A tyrosine, set on a strand near a group of histidines, marks the site addressed here on diadenosine tetraphosphate hydrolase from Cytobacillus horneckiae. Its partner is a 73-residue minibinder that meets it with two helices. Every structure and effect described is predicted, and none rests on a binding measurement.

The target sequence is MRIIFENENWILSYGPINSQIAGYLYLEPKRHVEYWTELNDVELTAMGPIIKQVEAMLKDRLNIDRLYVVTISEAVRHLHLHLIPREEGGNVKGLPLIERALNPQERTTDSNTEAVNQLIQQLTLYMTKA

The starting binder is NRNGRVPVSEFTFDEQELFMHSARGMDVSLRKLEKIEESGEDVEIAELEQIYKDLRGAMKMFKDLIESLRRRQ

In silico complex, binder last:
Amino acid sequence: MRIIFENENWILSYGPINSQIAGYLYLEPKRHVEYWTELNDVELTAMGPIIKQVEAMLKDRLNIDRLYVVTISEAVRHLHLHLIPREEGGNVKGLPLIERALNPQERTTDSNTEAVNQLIQQLTLYMTKA
Amino acid sequence: NRNGRVPVSEFTFDEQELFMHSARGMDVSLRKLEKIEESGEDVEIAELEQIYKDLRGAMKMFKDLIESLRRRQ
């Protein structure tokens, strides 16, 4: 599990490799909270700029058309955002893409580890320059 | 698995998330404790109480992972 960016209140990390969705990321608070209503004003104010920057990064590096932001926490009782990029011209979008992200059925590619590591480095560099 | 062994590659999506987020919560809490020790400065008791709450949350997710793995043995 690799951290792409963090600040005082939030951690952005690379999401599940098995999803085969390049640029699928997690954003979560450092403090343990289960519900949106537990976030304080500092945490809430800091969240939006990170999401904006993530979309810009993914548009620049991965040619995405839009970023889906999903919070579904039935098993994991810690608030976290699934940041799911929808590729420009991709063959899957909308609810089917969200289901694929949250219930992956496909294996990774043979070169997935090295390619994922290189992508993580590129995204990390982008986030530190902004 | 009869030996109580489970390949990590066979974790369900929920189990993988429980594993990842529990580990992250423990790591964040450990790093905060290390910074407190390294600084040598006074610490607010409320900060320690929050770290404790954070660790309890992480440990709950870890326990839920273990229970999930046991249920499908």
């Amino acid at each position: 599990m690799r951290i792409i960016f963090e600040n005082e209140n939030w951690i952005l990390s690379y999401g599940p490799i098995n999803s085969q969705i390049a640029g699928y990321l997690y954003l979560e608070p450092k403090r343990h909270v289960e519900y949106w209503t537990e976030l304080n004003d500092v945490e809430l104010t800091a969240m939006g700029p990170i999401i904006k920057q993530v979309e810009a990064m993914l548009k620049d590096r991965l040619n995405i058309d839009r970023l889906y932001v999903v919070t579904i926490s039935e098993a994991v009782r810690h608030l976290h955002l699934h940041l799911i990029p929808r590729e420009e011209g991709g063959n899957v979008k909308g609810l089917p893409l969200i289901e694929r992200a949250l219930n992956p059925q496909e294996r990774t590619t043979d070169s997935n580890t090295e390619a994922v590591n290189q992508l993580i480095q590129q995204l990390t560099l982008y986030m530190t320059k902004a | 698995n009869r030996n109580g062994r489970v390949p990590v590659s066979e974790f369900t999506f929920d189990e993988q998330e429980l594993f990842m987020h529990s580990a992250r919560g423990m790591d964040v809490s450990l790093r905060k404790l290390e910074k407190i020790e390294e600084s040598g400065e006074d610490v607010e008791i409320a900060e320690l109480e929050q770290i404790y709450k954070d660790l309890r949350g992480a440990m709950k997710m870890f326990k839920d992972l273990i229970e999930s793995l046991r249920r499908r043995q």

Along helix 1, binder E17 and H21 lie against that tyrosine, target Y26, while binder F13 covers target P16, L102 and P104. Helix 2 reaches the target loops bearing R31, H32 and H78. Each mutant is made from, and compared with, the best design so far, called the baseline.

After E17->L + D54->M, predicted affinity is far lower. Leucine cannot keep the hydrogen bond from binder E17 to target Y26, nor can methionine replace that from binder D54 to the backbone of target H32. No reliable binding geometry emerges, and the loss cannot be divided between the mutations.

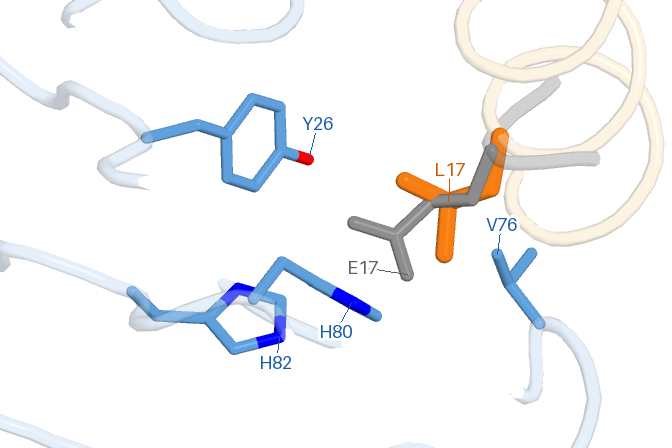
Binder E17->L near target Y26, V76, H80 and H82, with the old side chain gray, the new one orange and target residues blue. Only one of the repeated predictions is pictured each time, with dashes for its possible hydrogen bonds; some don't hold up in repeat predictions, and the text doesn't count them.

Where H21->F + D27->A is made, modelled affinity climbs, and the mutant becomes the baseline. Phenylalanine gives up a hydrogen bond to target E28 but rests against it, retaining contact with target Y26, V76 and H80. Alanine reaches target M1, where aspartate had no lasting partner. Both plausibly improve the nonpolar fit, although neither is tested alone.

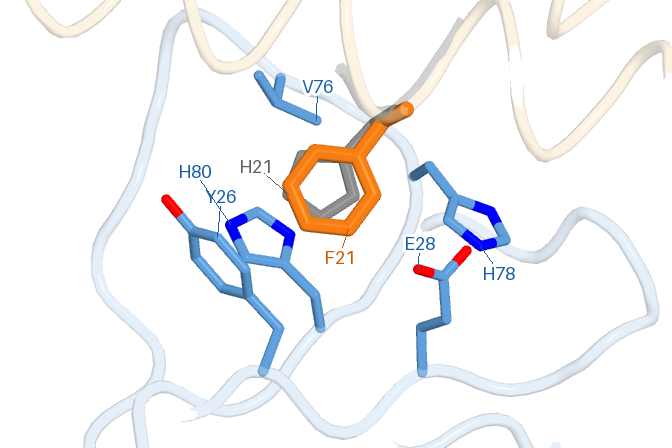
Binder H21->F among target Y26, E28, V76, H78 and H80.

With K32->R + R72->K, the binder is expected to bind about as before, and the baseline stands. Both exchanges conserve charge, and neither position, on helix 1 and helix 2 respectively, holds the target steadily before or after.

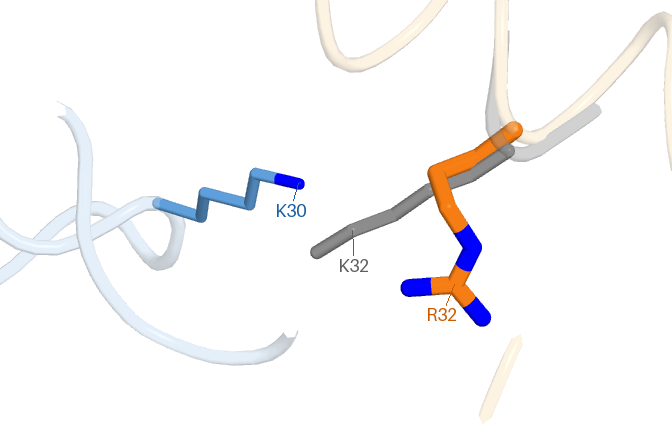
Binder K32->R with target K30.

Per the model, binding after D54->I + M61->Y moves sharply downward. Isoleucine removes the carboxylate that bonds to the backbone of target H32, and tyrosine puts a rigid ring where flexible methionine lay against target H78. Either could disturb the seating of helix 2, but the complex is too uncertain to show new contacts.

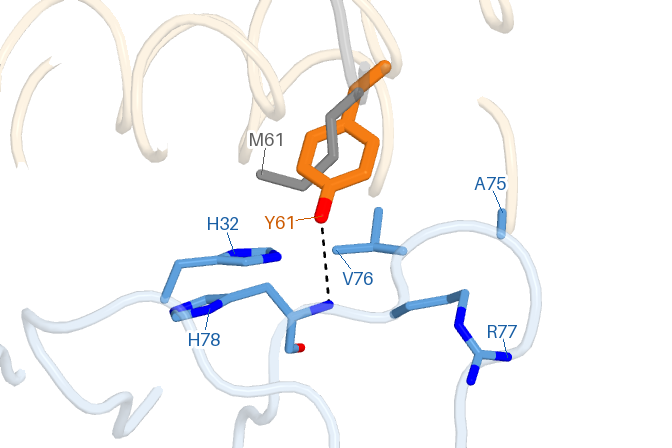
Binder M61->Y with target H32, V76, R77 and H78.

R24->P + A27->M seems to hurt predicted binding. Binder R24 forms a hydrogen bond with target S13 and a salt bridge with target E28, whereas proline only grazes target I11 and E28 and may distort helix 1. Binder position 27 trades target M1 for I3, and a backbone hydrogen bond from binder S9 to target R107 disappears. Proline is the likelier cause, though it is not isolated.

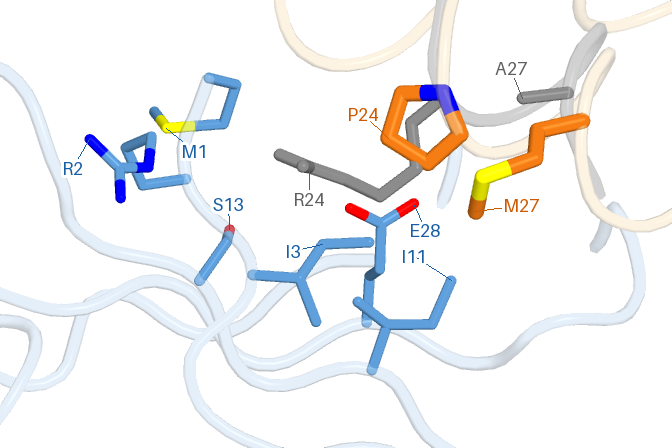
Binder R24->P + A27->M with target M1, I3, I11, S13 and E28.

After D54->E + M61->E, computed affinity is much lower, and the binder cannot be placed with confidence. Glutamate keeps the charge at binder position 54 but may be too long for the bond to the target H32 backbone. At position 61, it introduces charge where methionine offered target H78 a nonpolar surface, which could also explain the loss.

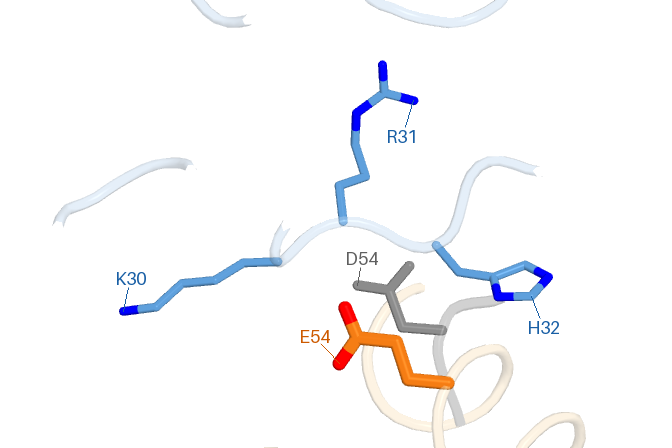
Binder D54->E with target K30, R31 and H32.

Where A27->I + K32->E is made, predicted affinity is roughly preserved, and neither mutation is kept. Isoleucine meets target M1 as alanine does, with no apparent reward for its bulk, and binder position 32 stays unengaged despite its reversed charge. A backbone hydrogen bond from binder F11 to target R107 lapses without evident cost.

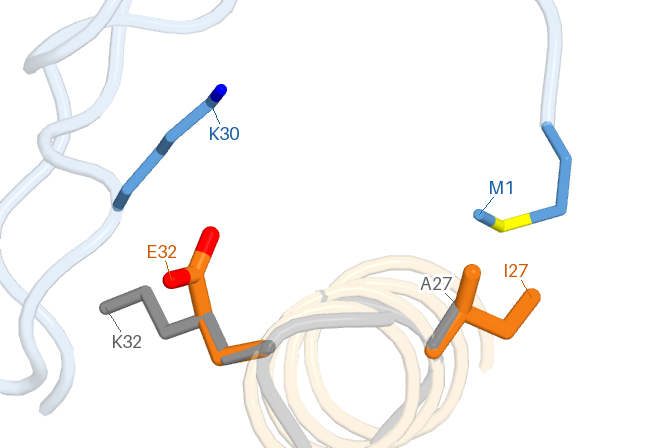
Binder A27->I + K32->E with target M1 and K30.

F13->S + G57->L is expected to make the design bind far worse. Serine merely brushes the patch of target P16, L102 and P104 that the phenyl ring covered, probably forfeiting hydrophobic burial. On helix 2, leucine presses on target H32, which glycine scarcely reached, while binder D54 loses contact with target R31. Crowding there may contribute as well.

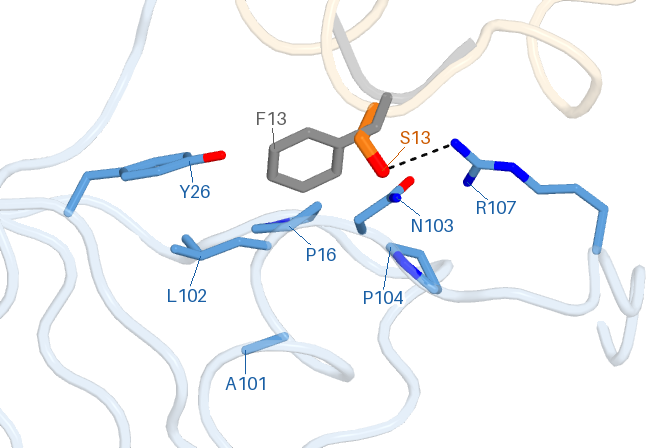
Binder F13->S with target P16, L102, N103, P104 and R107.

Modelled binding after E15->Q + E17->M moves downward from the baseline. Binder position 15 has no stable partner in either form. Methionine at 17 touches target Y26, V76, H80 and H82 but loses the hydrogen bond to the tyrosine, suggesting that broader packing does not repay the polar interaction.

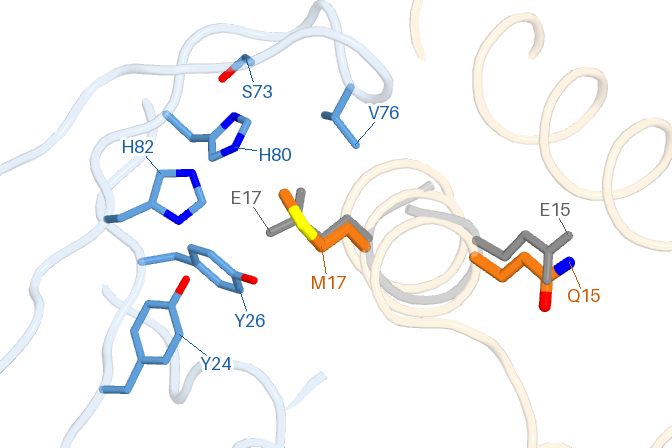
Binder E15->Q + E17->M with target Y26, V76, H80 and H82.

K60->R appears about neutral for predicted binding and is not retained. Unlike the unengaged lysine, this helix 2 arginine forms a salt bridge with target E34. It also approaches the like-charged target R77, and binder K53 loses its bridge to target E38, so the effects may cancel.

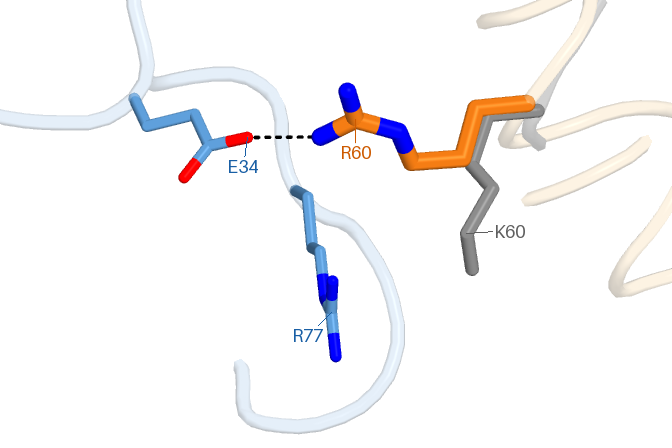
Binder K60->R with target E34 and R77.

After S9->R + R31->A, computed affinity is about the same, leaving the baseline in place. Position 9, in a binder loop, loses its backbone bond to target R107. Binder position 31 loses a salt bridge to target E6 but also escapes the positive charge of target K30. Neither original residue appears essential.

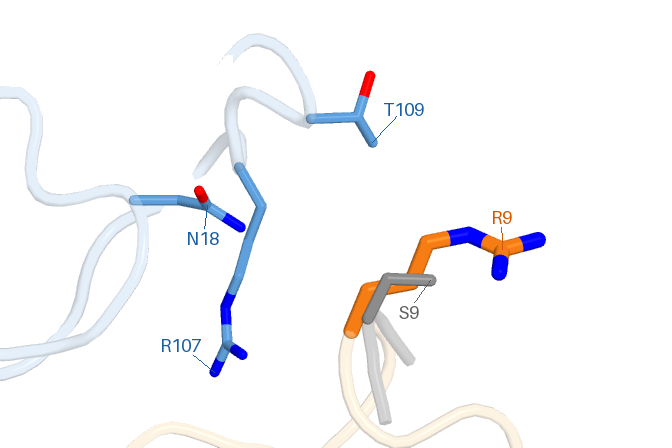
Binder S9->R with target N18, R107 and T109.

Where A58->F is made, predicted affinity rises, giving a new baseline. Alanine on helix 2 makes no persistent contact, whereas the ring reaches target H32 and H78, and binder F21 now meets that same H78. The gain belongs to this single mutation and probably reflects aromatic packing against the histidines. It comes despite loss of the bridge between binder K53 and target E38.

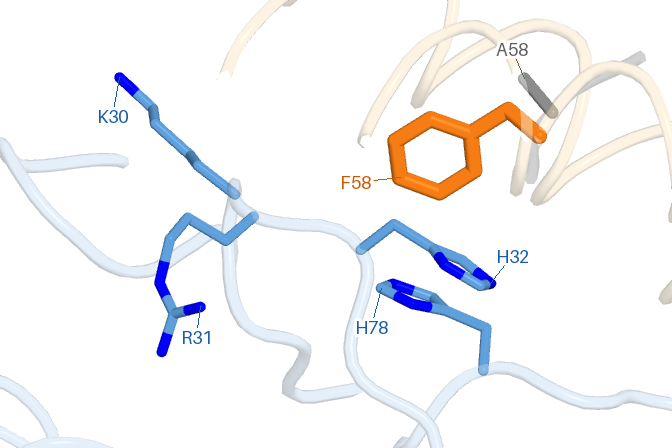
Binder A58->F with target K30, R31, H32 and H78.

E17->M alone is predicted to make the design bind worse. Methionine lies against target Y26 and V76 without the glutamate's hydrogen bond, and binder F21 parts from target H78. With no accompanying mutation, the result strengthens the inference that the tyrosine favors a polar partner here.

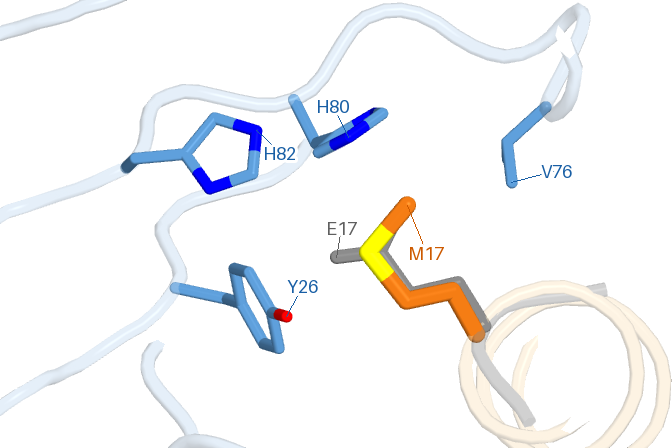
Binder E17->M with target Y26, V76, H80 and H82.

Per the model, binding after E17->V + G57->Q falls steeply. Valine leaves target Y26 for V76, glutamine adds bulk against target H32, and binder F21 again loses target H78. The missing hydrogen bond and crowding at position 57 are both plausible causes.

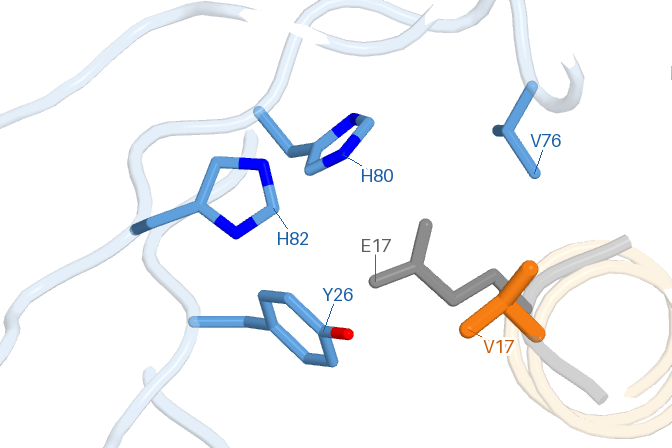
Binder E17->V with target Y26, V76, H80 and H82.

A23->L + M61->L seems to help computed binding, and both mutations enter the baseline. Leucine at 23 reaches target M1, which alanine did not, while binder A27 regains contact with that methionine and binder R24 bonds to its backbone. Position 61 shifts from target H78 to V76 and R77. Some packing is lost, including binder M20 on target Y26, but better enclosure of target M1, the new helix 2 contacts, or both may outweigh it.

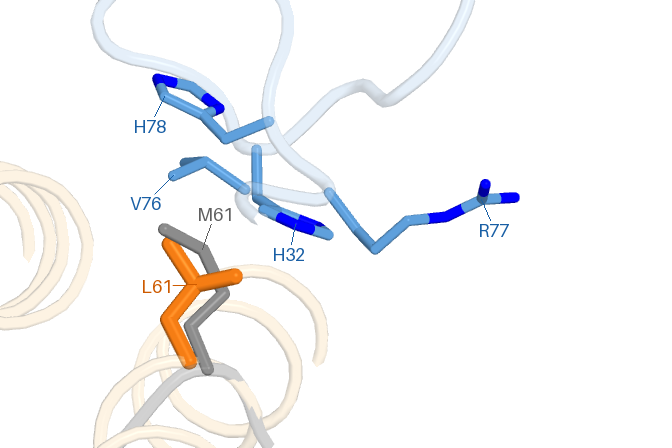
Binder M61->L with target H32, V76, R77 and H78.

After L23->N + R31->K, predicted affinity is lower. Asparagine lets go of target M1, and the recent gains there by binder R24 and A27 vanish. Lysine fails to keep the bridge to target E6. Because the earlier mutant with alanine at binder position 31 was tolerated, losing the leucine is the more probable cause.

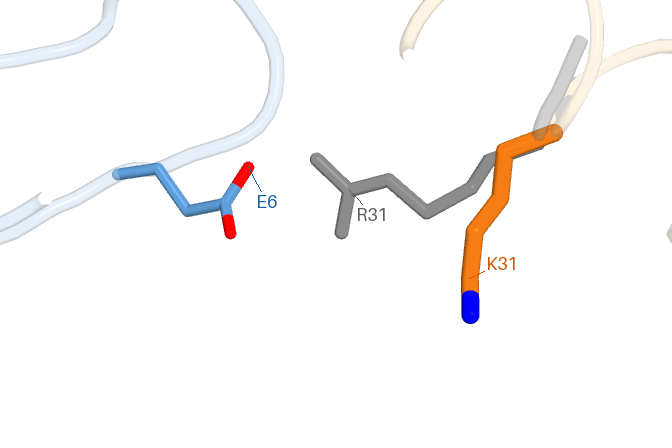
Binder R31->K with target E6.

The best design overall carries H21->F + A23->L + D27->A + A58->F + M61->L. It is predicted to bind far better than the start, with a confidently modelled interface.

Its sequence is NRNGRVPVSEFTFDEQELFMFSLRGMAVSLRKLEKIEESGEDVEIAELEQIYKDLRGFMKLFKDLIESLRRRQ

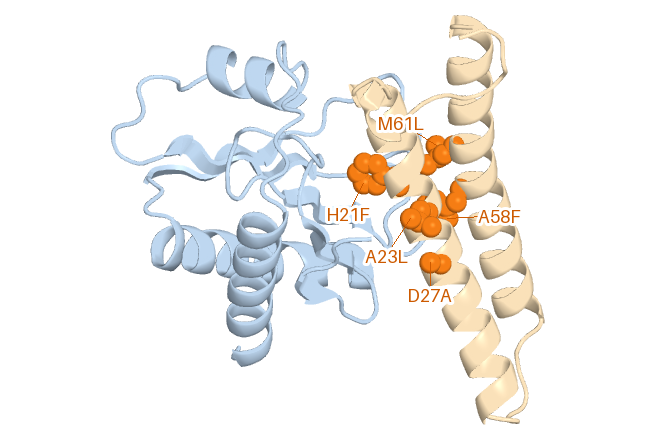
The whole final complex, with the target pale blue, the binder pale orange and side chains that differ from the start as orange spheres.

For this target, the predictions favor nonpolar packing around a few well-placed polar groups. On binder helix 1, that means phenylalanine at 13 for target P16, L102 and P104, phenylalanine at 21 for target Y26, V76 and H80, and nonpolar residues at 23 and 27 around target M1. Binder E17 supplies the hydrogen bond to target Y26, and binder R24 pairs with target S13 and E28. On helix 2, they favor aspartate at 54 for the target H32 backbone, an aromatic ring at 58 against target H32 and H78, and leucine or methionine at 61. Of these preferences, only those at 17 and 58 rest on single mutations.

The predictions argue against nonpolar replacements for binder E17, proline at 24, small polar residues at 13 or 23, bulk at 57, and replacing D54 while putting tyrosine or glutamate at 61. Adjusting charged residues at binder positions 31, 32, 60 and 72 offers little expected gain.